The target is a ribonuclease H from Agaricomycetes fungi, possibly just one domain of the protein. The site is a surface of strands, helices and loops, and the binder is a 74-residue minibinder.

Target sequence: MIKLYGVSTMRHTTHPMDVYVDGACLNNGRKNARAGSGAYWGPGCARNVSVRVPGAQTNNRAEVFAVLCVLRNESPQKPLHVYSDSEYVMESLITRGPQNAARGWDVTNGDLLRDAASLLRRRPAPVTFIQVKGHIGLKPHDMADSLAKDGALLPDAPHYAPLTDQSCLCSFRSRASA

Starting binder: LTPKQKKDLEEGEREARRKFKEIAKNAKGKSKKELLKEVKDVLNSMAEELKKKGIKVYPASPSEYFRWAGLVFQ

Backbone model:
């Protein structure tokens, strides 16, 4: 029996959901940097994301965390078009994903990248990342940018809880699984 | 995306889905590895054709997923 990533068993008549992501980092590269992640499905959508980035306050981490939030907030049965201006995220997660995984995710933002990859693996529906140019004035991407900037203004970033910890898996599994 | 780019994206994805259905129909007698390579090749071809039309896409391809898990199906 052949059950490939959304090939024969996908709810194939479902149109992909368009979601726009962006990261923002105020004072990027400085001690007082503040990073936020934004994700935009549409006006007033409850799934829209505006959050403070956990851990290191960098723009690249904000971009990865935005994608991770999308994968958590949308049904795994729903095909996704994720629009991002971050070549870093798409290269790190998709293009170099196998290489990074072979290193045990011992790369910058590997904690988030590992969890995003794990969620991608578990989705029955396809996810396609589409590169957009951030300075072109694409209105839904501008909304994601605003959500990210608002997230950067939120108080203290929470500690990031890896998926294994969030699932309350057995305690002897102390390392995050790859 | 411009209206033309969105149409091109949708057409590219439709063609990829058609090719996936053909792979599934012709799957008898093929190994899991052969089938996954065919799927990967379809996705890579779609990405390359869309790139020629000015649309850069990154399908979350099976190759990354299978390398990490060591699992092809089930």

All structures and binding outcomes here are computed predictions, and none has been measured. Each design is made from, and compared with, the reference, meaning the best design so far. Numbered positions belong to the binder, while names such as Y83 belong to the target unless marked otherwise.

What is the predicted outcome of K to F at position 6, a first-helix lysine with no lasting target contact?

An improvement, so this becomes the reference. The phenylalanine grazes Y83, the binder repositions, and the tyrosine at position 65 meets P126. The gain may owe as much to this reseating as to the ring's light contact.

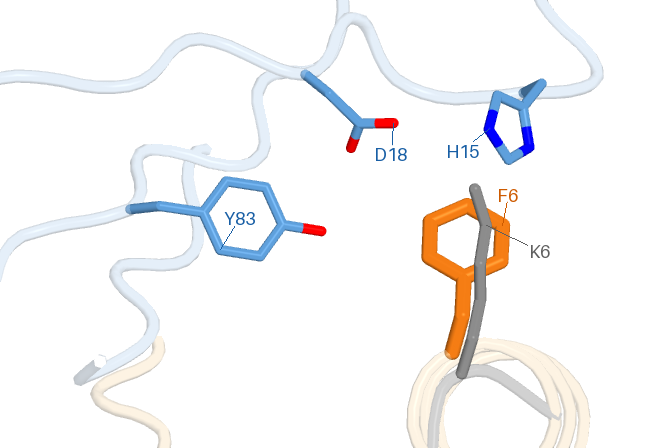
K to F at position 6 near H15, D18 and Y83, with the old side chain gray, the new one orange and target residues blue. In every panel, a dashed line is a polar contact in that particular model; the text goes by what most predictions agree on, which may be fewer bonds.

Is the binder worse after E to R at position 10, which brushes H15, and V to S at position 72, whose backbone pairs with K3?

No, it is predicted to bind about the same, and the reference stays. The arginine finds no steady partner, while the serine loses the pairing and only skims L4 and Y5. Those original contacts seem dispensable at this stage.

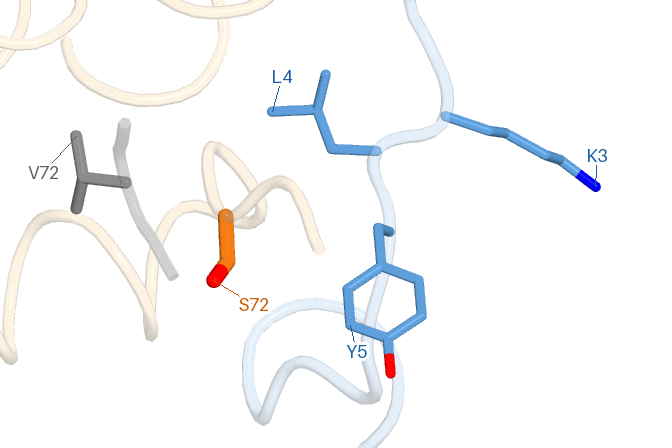
V to S at position 72, beside K3, L4 and Y5.

If we make L to W at position 1, which rests on Y83, and Q to T at position 74, which has no steady contact, do we lose affinity?

Yes, predicted affinity falls sharply. Tryptophan reaches Y83 and I130, but the binder shifts, position 9 leaves I130, and position 56 loses its salt bridge to E87. The bulky ring may displace its neighbors, though neither substitution is tested alone.

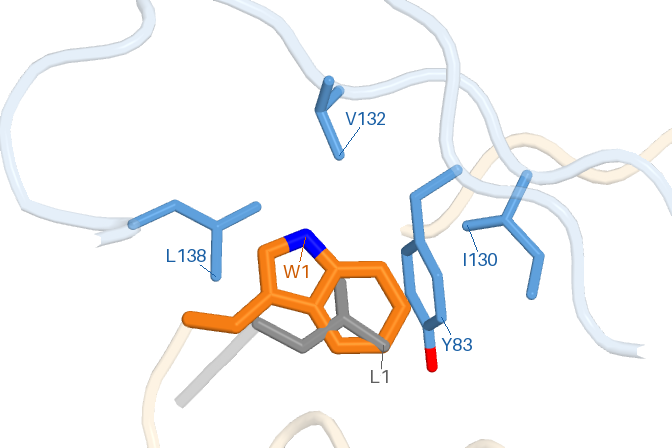
L to W at position 1, with Y83, I130, V132 and L138.

Do K to G at position 56 and Y to F at position 58 destabilize the association? In this first binder strand, the lysine bridges to E87 and lies along Q131, the tyrosine covers M90 and I94, and their backbones bond to Q131 and F129 respectively.

Yes, the association is predicted to be much less stable. Phenylalanine keeps the tyrosine's contacts, but glycine retains only the backbone bond. The missing salt bridge and a floppier strand are plausible causes, although the substitutions come together.

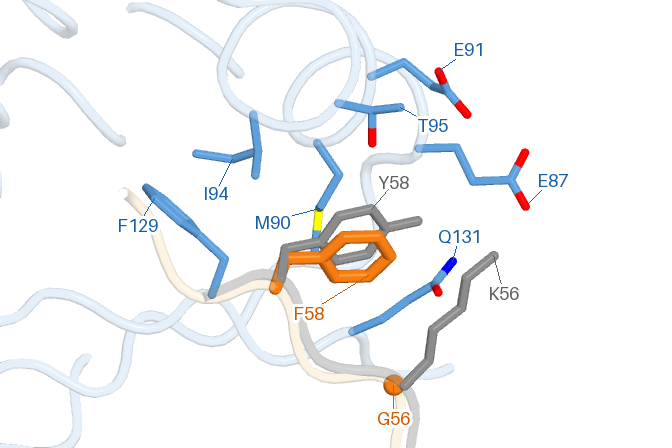
K to G at position 56 and Y to F at position 58, near E87, M90, I94, F129 and Q131.

Would I to M at position 23, a first-helix residue without steady target contact, give a stronger or weaker binder?

Neither, as predicted binding is comparable. Methionine also stays off the target, which probably explains the indifference, even though the pose moves and position 35 meets I2.

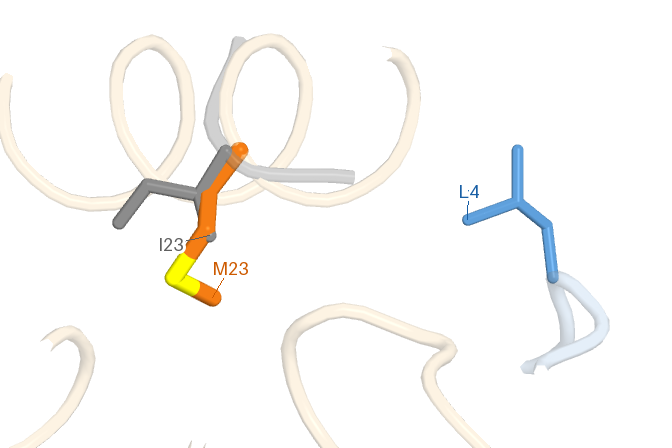
I to M at position 23, shown with L4.

What is the expected outcome of E to I at position 64, a third-helix glutamate that just reaches L120?

An improvement, giving a new reference. Isoleucine settles against L120 and P126. This nonpolar patch likely suits a hydrocarbon side chain better than a charged one, which is costly to strip of water.

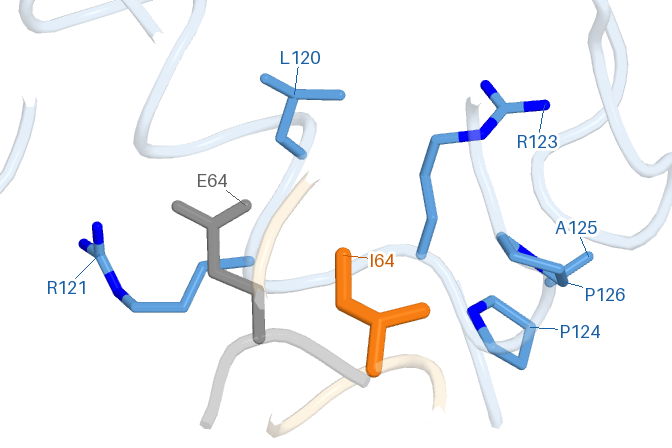
E to I at position 64 near L120, R121 and P126, with the old binder overlaid on the new pose.

Is the binder worse than the reference after R to I at position 17, where the first-helix arginine leans on M10?

No, modelled binding is about the same, so the arginine stays. Isoleucine also touches M10, and position 68 picks up A125. The positive charge appears unnecessary.

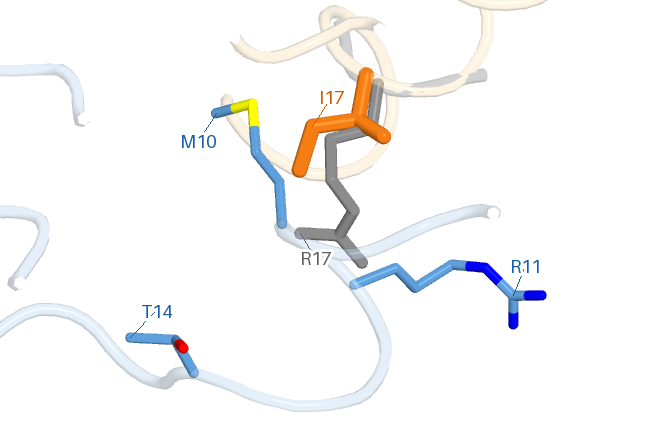
R to I at position 17, with M10, R11 and T14.

If we make A to V at position 69, a third-helix alanine in faint contact with M10, do we lose affinity?

No, predicted affinity is kept, but the reference is unchanged. Valine makes no steady target contact in this pose, so its extra carbons presumably have little to contribute.

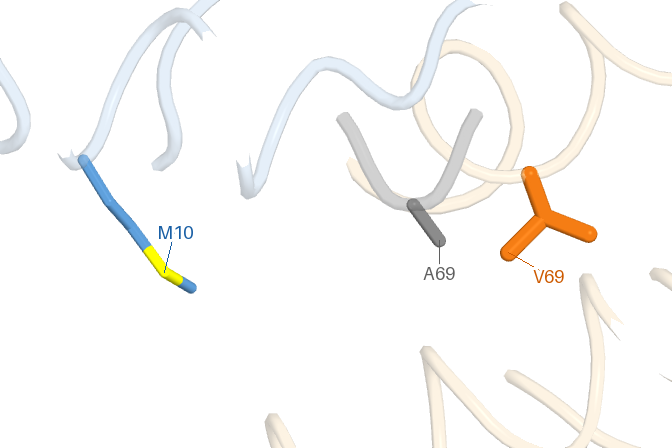
A to V at position 69, near M10.

Does R to S at position 17, where the arginine lies against M10, make the association less stable?

No, computed stability is about the same, and arginine again stays. Serine loses M10, while positions 64 and 68 gain A125, and 68 also meets P79. Either these contacts compensate or position 17 matters little.

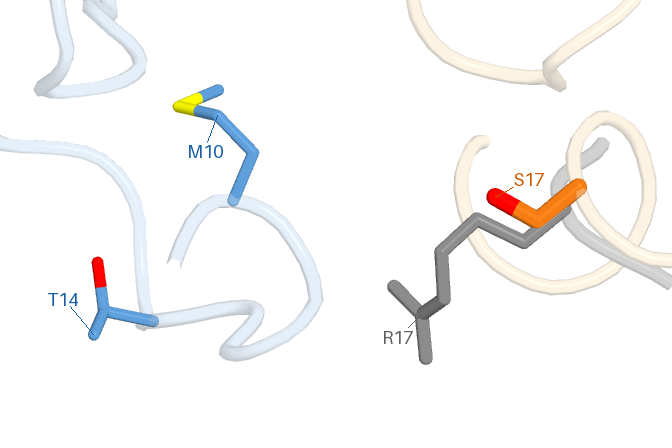
R to S at position 17, with M10 and T14.

Would E to Q at position 13 and A to I at position 60 give a stronger or weaker binder? The helical glutamate hydrogen-bonds to H81, and the loop alanine nestles against L120 and V127, pairing with the V127 backbone.

Far weaker, by prediction. No reliable bound arrangement emerges, so there are no new contacts to read. Losing the charge beside H81 or forcing a branched side chain into the loop could each be responsible.

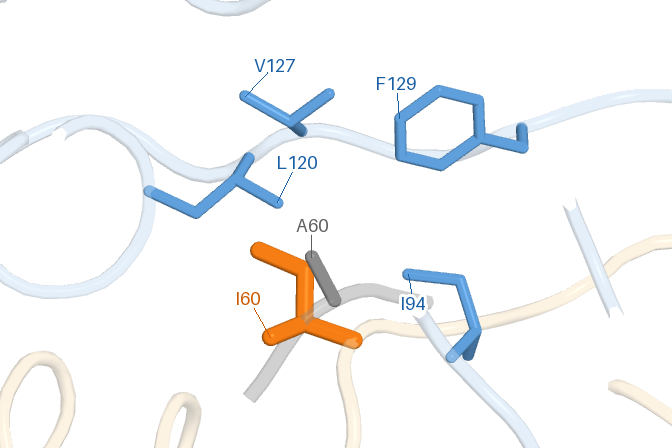
A to I at position 60, among I94, L120, V127 and F129.

What is the predicted outcome of Y to L at position 58, where the ring spans M90 and I94 and the hydroxyl bonds to E91?

A large reduction. Leucine keeps M90, I94 and the F129 backbone pairing, but the E91 bond goes and the binder shifts, bringing position 35 onto L4. Leucine probably cannot cover this surface as a flat aromatic ring does.

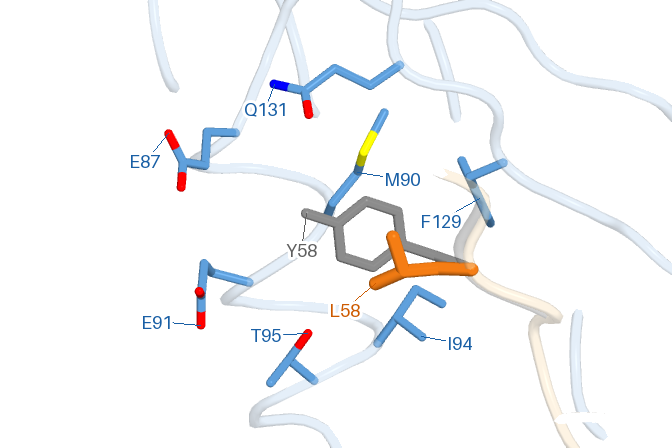
Y to L at position 58, with M90, E91, I94 and F129.

Is the binder worse after P to D at position 59, a loop proline that lightly touches I94, V127 and T128?

Yes, it is predicted to bind far worse. Aspartate grazes the same residues, but the pose changes: position 65 loses its bond to T128 and position 68 leaves P126, while position 72 gains L4. Proline may brace the loop, and a charge likely fits poorly in these largely nonpolar surroundings.

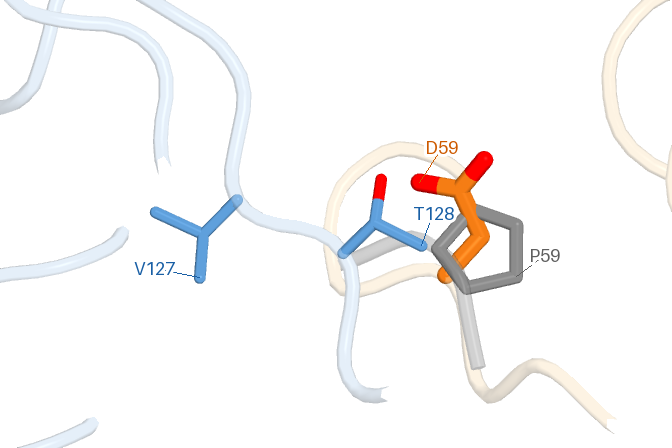
P to D at position 59, beside V127 and T128.

If we make Y to W at position 65, where the third-helix tyrosine contacts P126 and hydrogen-bonds to T128 and the V127 backbone, do we lose affinity?

No, modelled affinity holds, and the reference stands. Tryptophan keeps P126 but drops the hydrogen bonds. Position 64 trades L120 for A125, and position 67 releases the R121 and R123 backbones. A ring against P126 may matter more than these polar links.

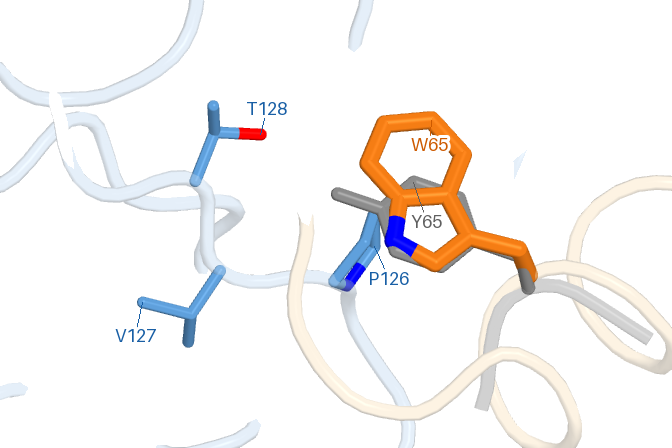
Y to W at position 65, with P126, V127 and T128.

Do V to I at position 57, a strand residue resting on T128, and A to Q at position 60, which contacts L120 and V127, destabilize the association?

No, it is predicted to become more stable, and both substitutions enter the reference. Isoleucine extends to I130, and glutamine hydrogen-bonds to the L120 and V127 backbones. Position 68 gains A125 as position 64 leaves L120. Added nonpolar contact and a partner for exposed backbone could both help, but their shares cannot be separated.

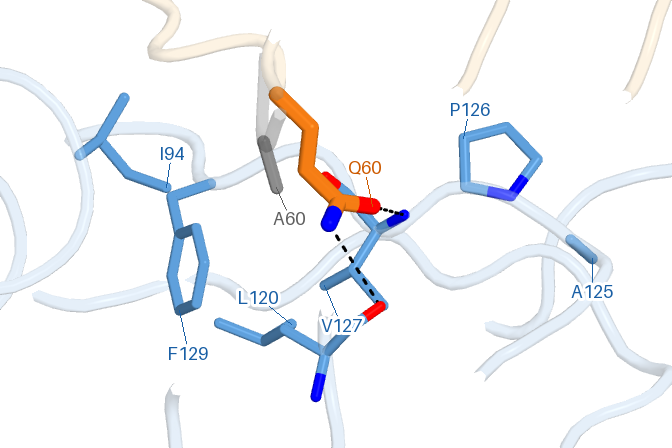
A to Q at position 60, near L120, P126 and V127.

Would W to Y at position 68 give a stronger or weaker binder? This third-helix tryptophan touches P79, A125 and P126 and makes a backbone hydrogen bond to T9.

Neither; the prediction is comparable, and tryptophan remains. Tyrosine loses the T9 bond but covers the same nonpolar residues, suggesting that either ring suffices.

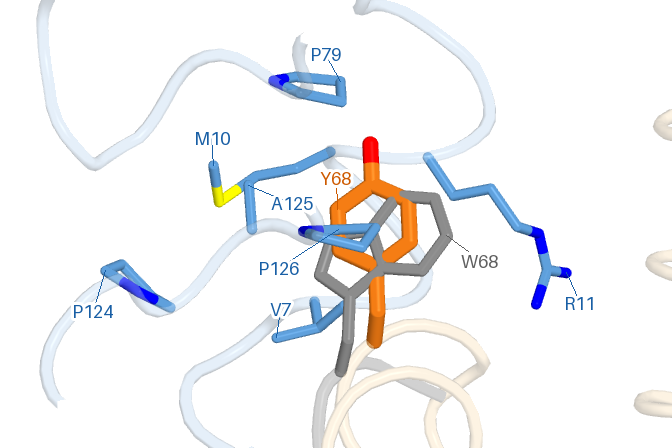
W to Y at position 68, with P79, A125 and P126.

What is the computed outcome of Y to F at position 58 alone, where tyrosine covers M90 and I94 and bonds to E91?

No meaningful shift, so tyrosine stays. Phenylalanine keeps the nonpolar contacts and F129 pairing without the E91 bond. Position 57 leaves I130, while positions 21 and 64 gain M10 and R121 respectively. The ring thus seems more important than the hydroxyl, which points to glycine at position 56 as the likelier cause of the earlier paired loss.

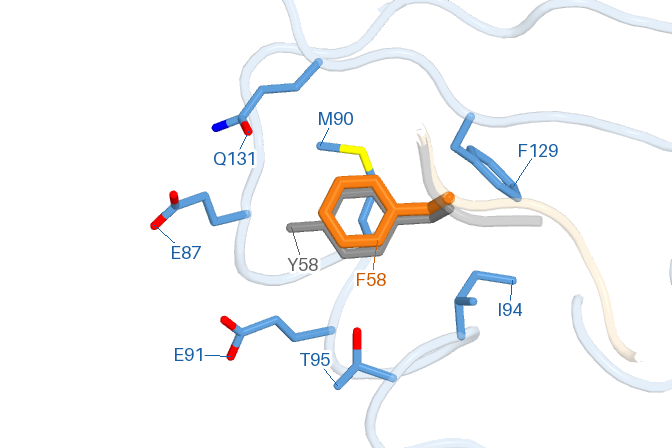
Y to F at position 58, with M90, E91, I94 and F129.

Is the binder worse than the present reference after A to V at position 69, where alanine now skims Y5, G6 and T9?

No, it is predicted to bind better and becomes the reference. Valine now presses against M10. Position 72 pairs with the K3 backbone, 73 meets I2 and 74 meets K3, although the bond from 65 to T128 and the contact from 68 to A125 disappear. This substitution was neutral before, so the intervening changes at positions 57 and 60 may have brought M10 within reach.

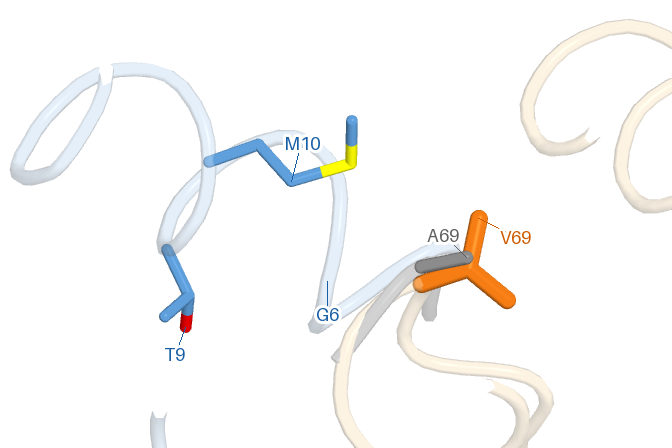
A to V at position 69, with G6, T9 and M10.

If we make L to I at position 71, a second-strand leucine lying against L4, do we lose affinity?

Yes, predicted affinity falls, and leucine stays. Isoleucine has no steady target contact, position 72 loses its K3 pairing, and position 73 leaves I2. Branching closer to the backbone probably spoils the fit and loosens the strand.

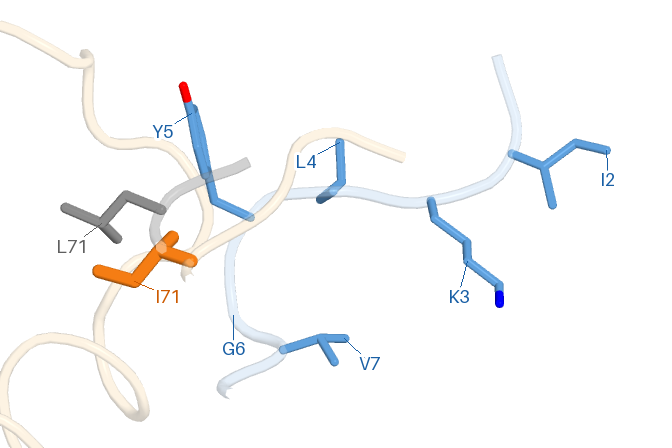
L to I at position 71, alongside I2, K3, L4 and Y5.

The best design overall carries the binder substitutions K to F at position 6, V to I at 57, A to Q at 60, E to I at 64 and A to V at 69. It is predicted to bind far better than the start, with a confidently modelled interface.

Final binder: LTPKQFKDLEEGEREARRKFKEIAKNAKGKSKKELLKEVKDVLNSMAEELKKKGIKIYPQSPSIYFRWVGLVFQ

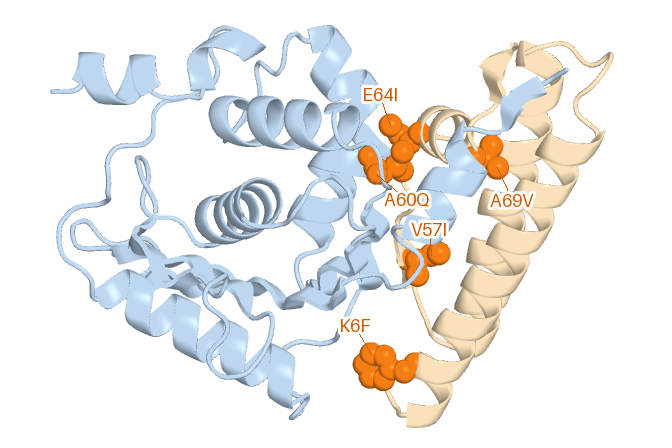
The final complex, with the target pale blue, the binder pale orange and the substituted side chains as orange spheres.

The predictions favor two binder strands paired with the target's backbone. The first wants an aromatic ring at position 58 over M90 and I94, proline just after it at 59, and probably lysine at 56 for E87. Isoleucine at 57 and glutamine at 60 are favored as a pair. The second strand prefers leucine at 71 against L4.

Between these strands, the predictions favor nonpolar side chains: isoleucine at 64 and aromatics at 65 and 68 around P126, plus valine at 69 once it can reach M10. In the first helix, phenylalanine at 6 near Y83 is favored, while positions 17 and 23 appear tolerant.

The substitutions to avoid are leucine at 58, aspartate at 59 and isoleucine at 71. Glycine at 56, tryptophan at 1 with threonine at 74, and glutamine at 13 with isoleucine at 60 also look unfavorable, though the evidence for each comes only from paired substitutions.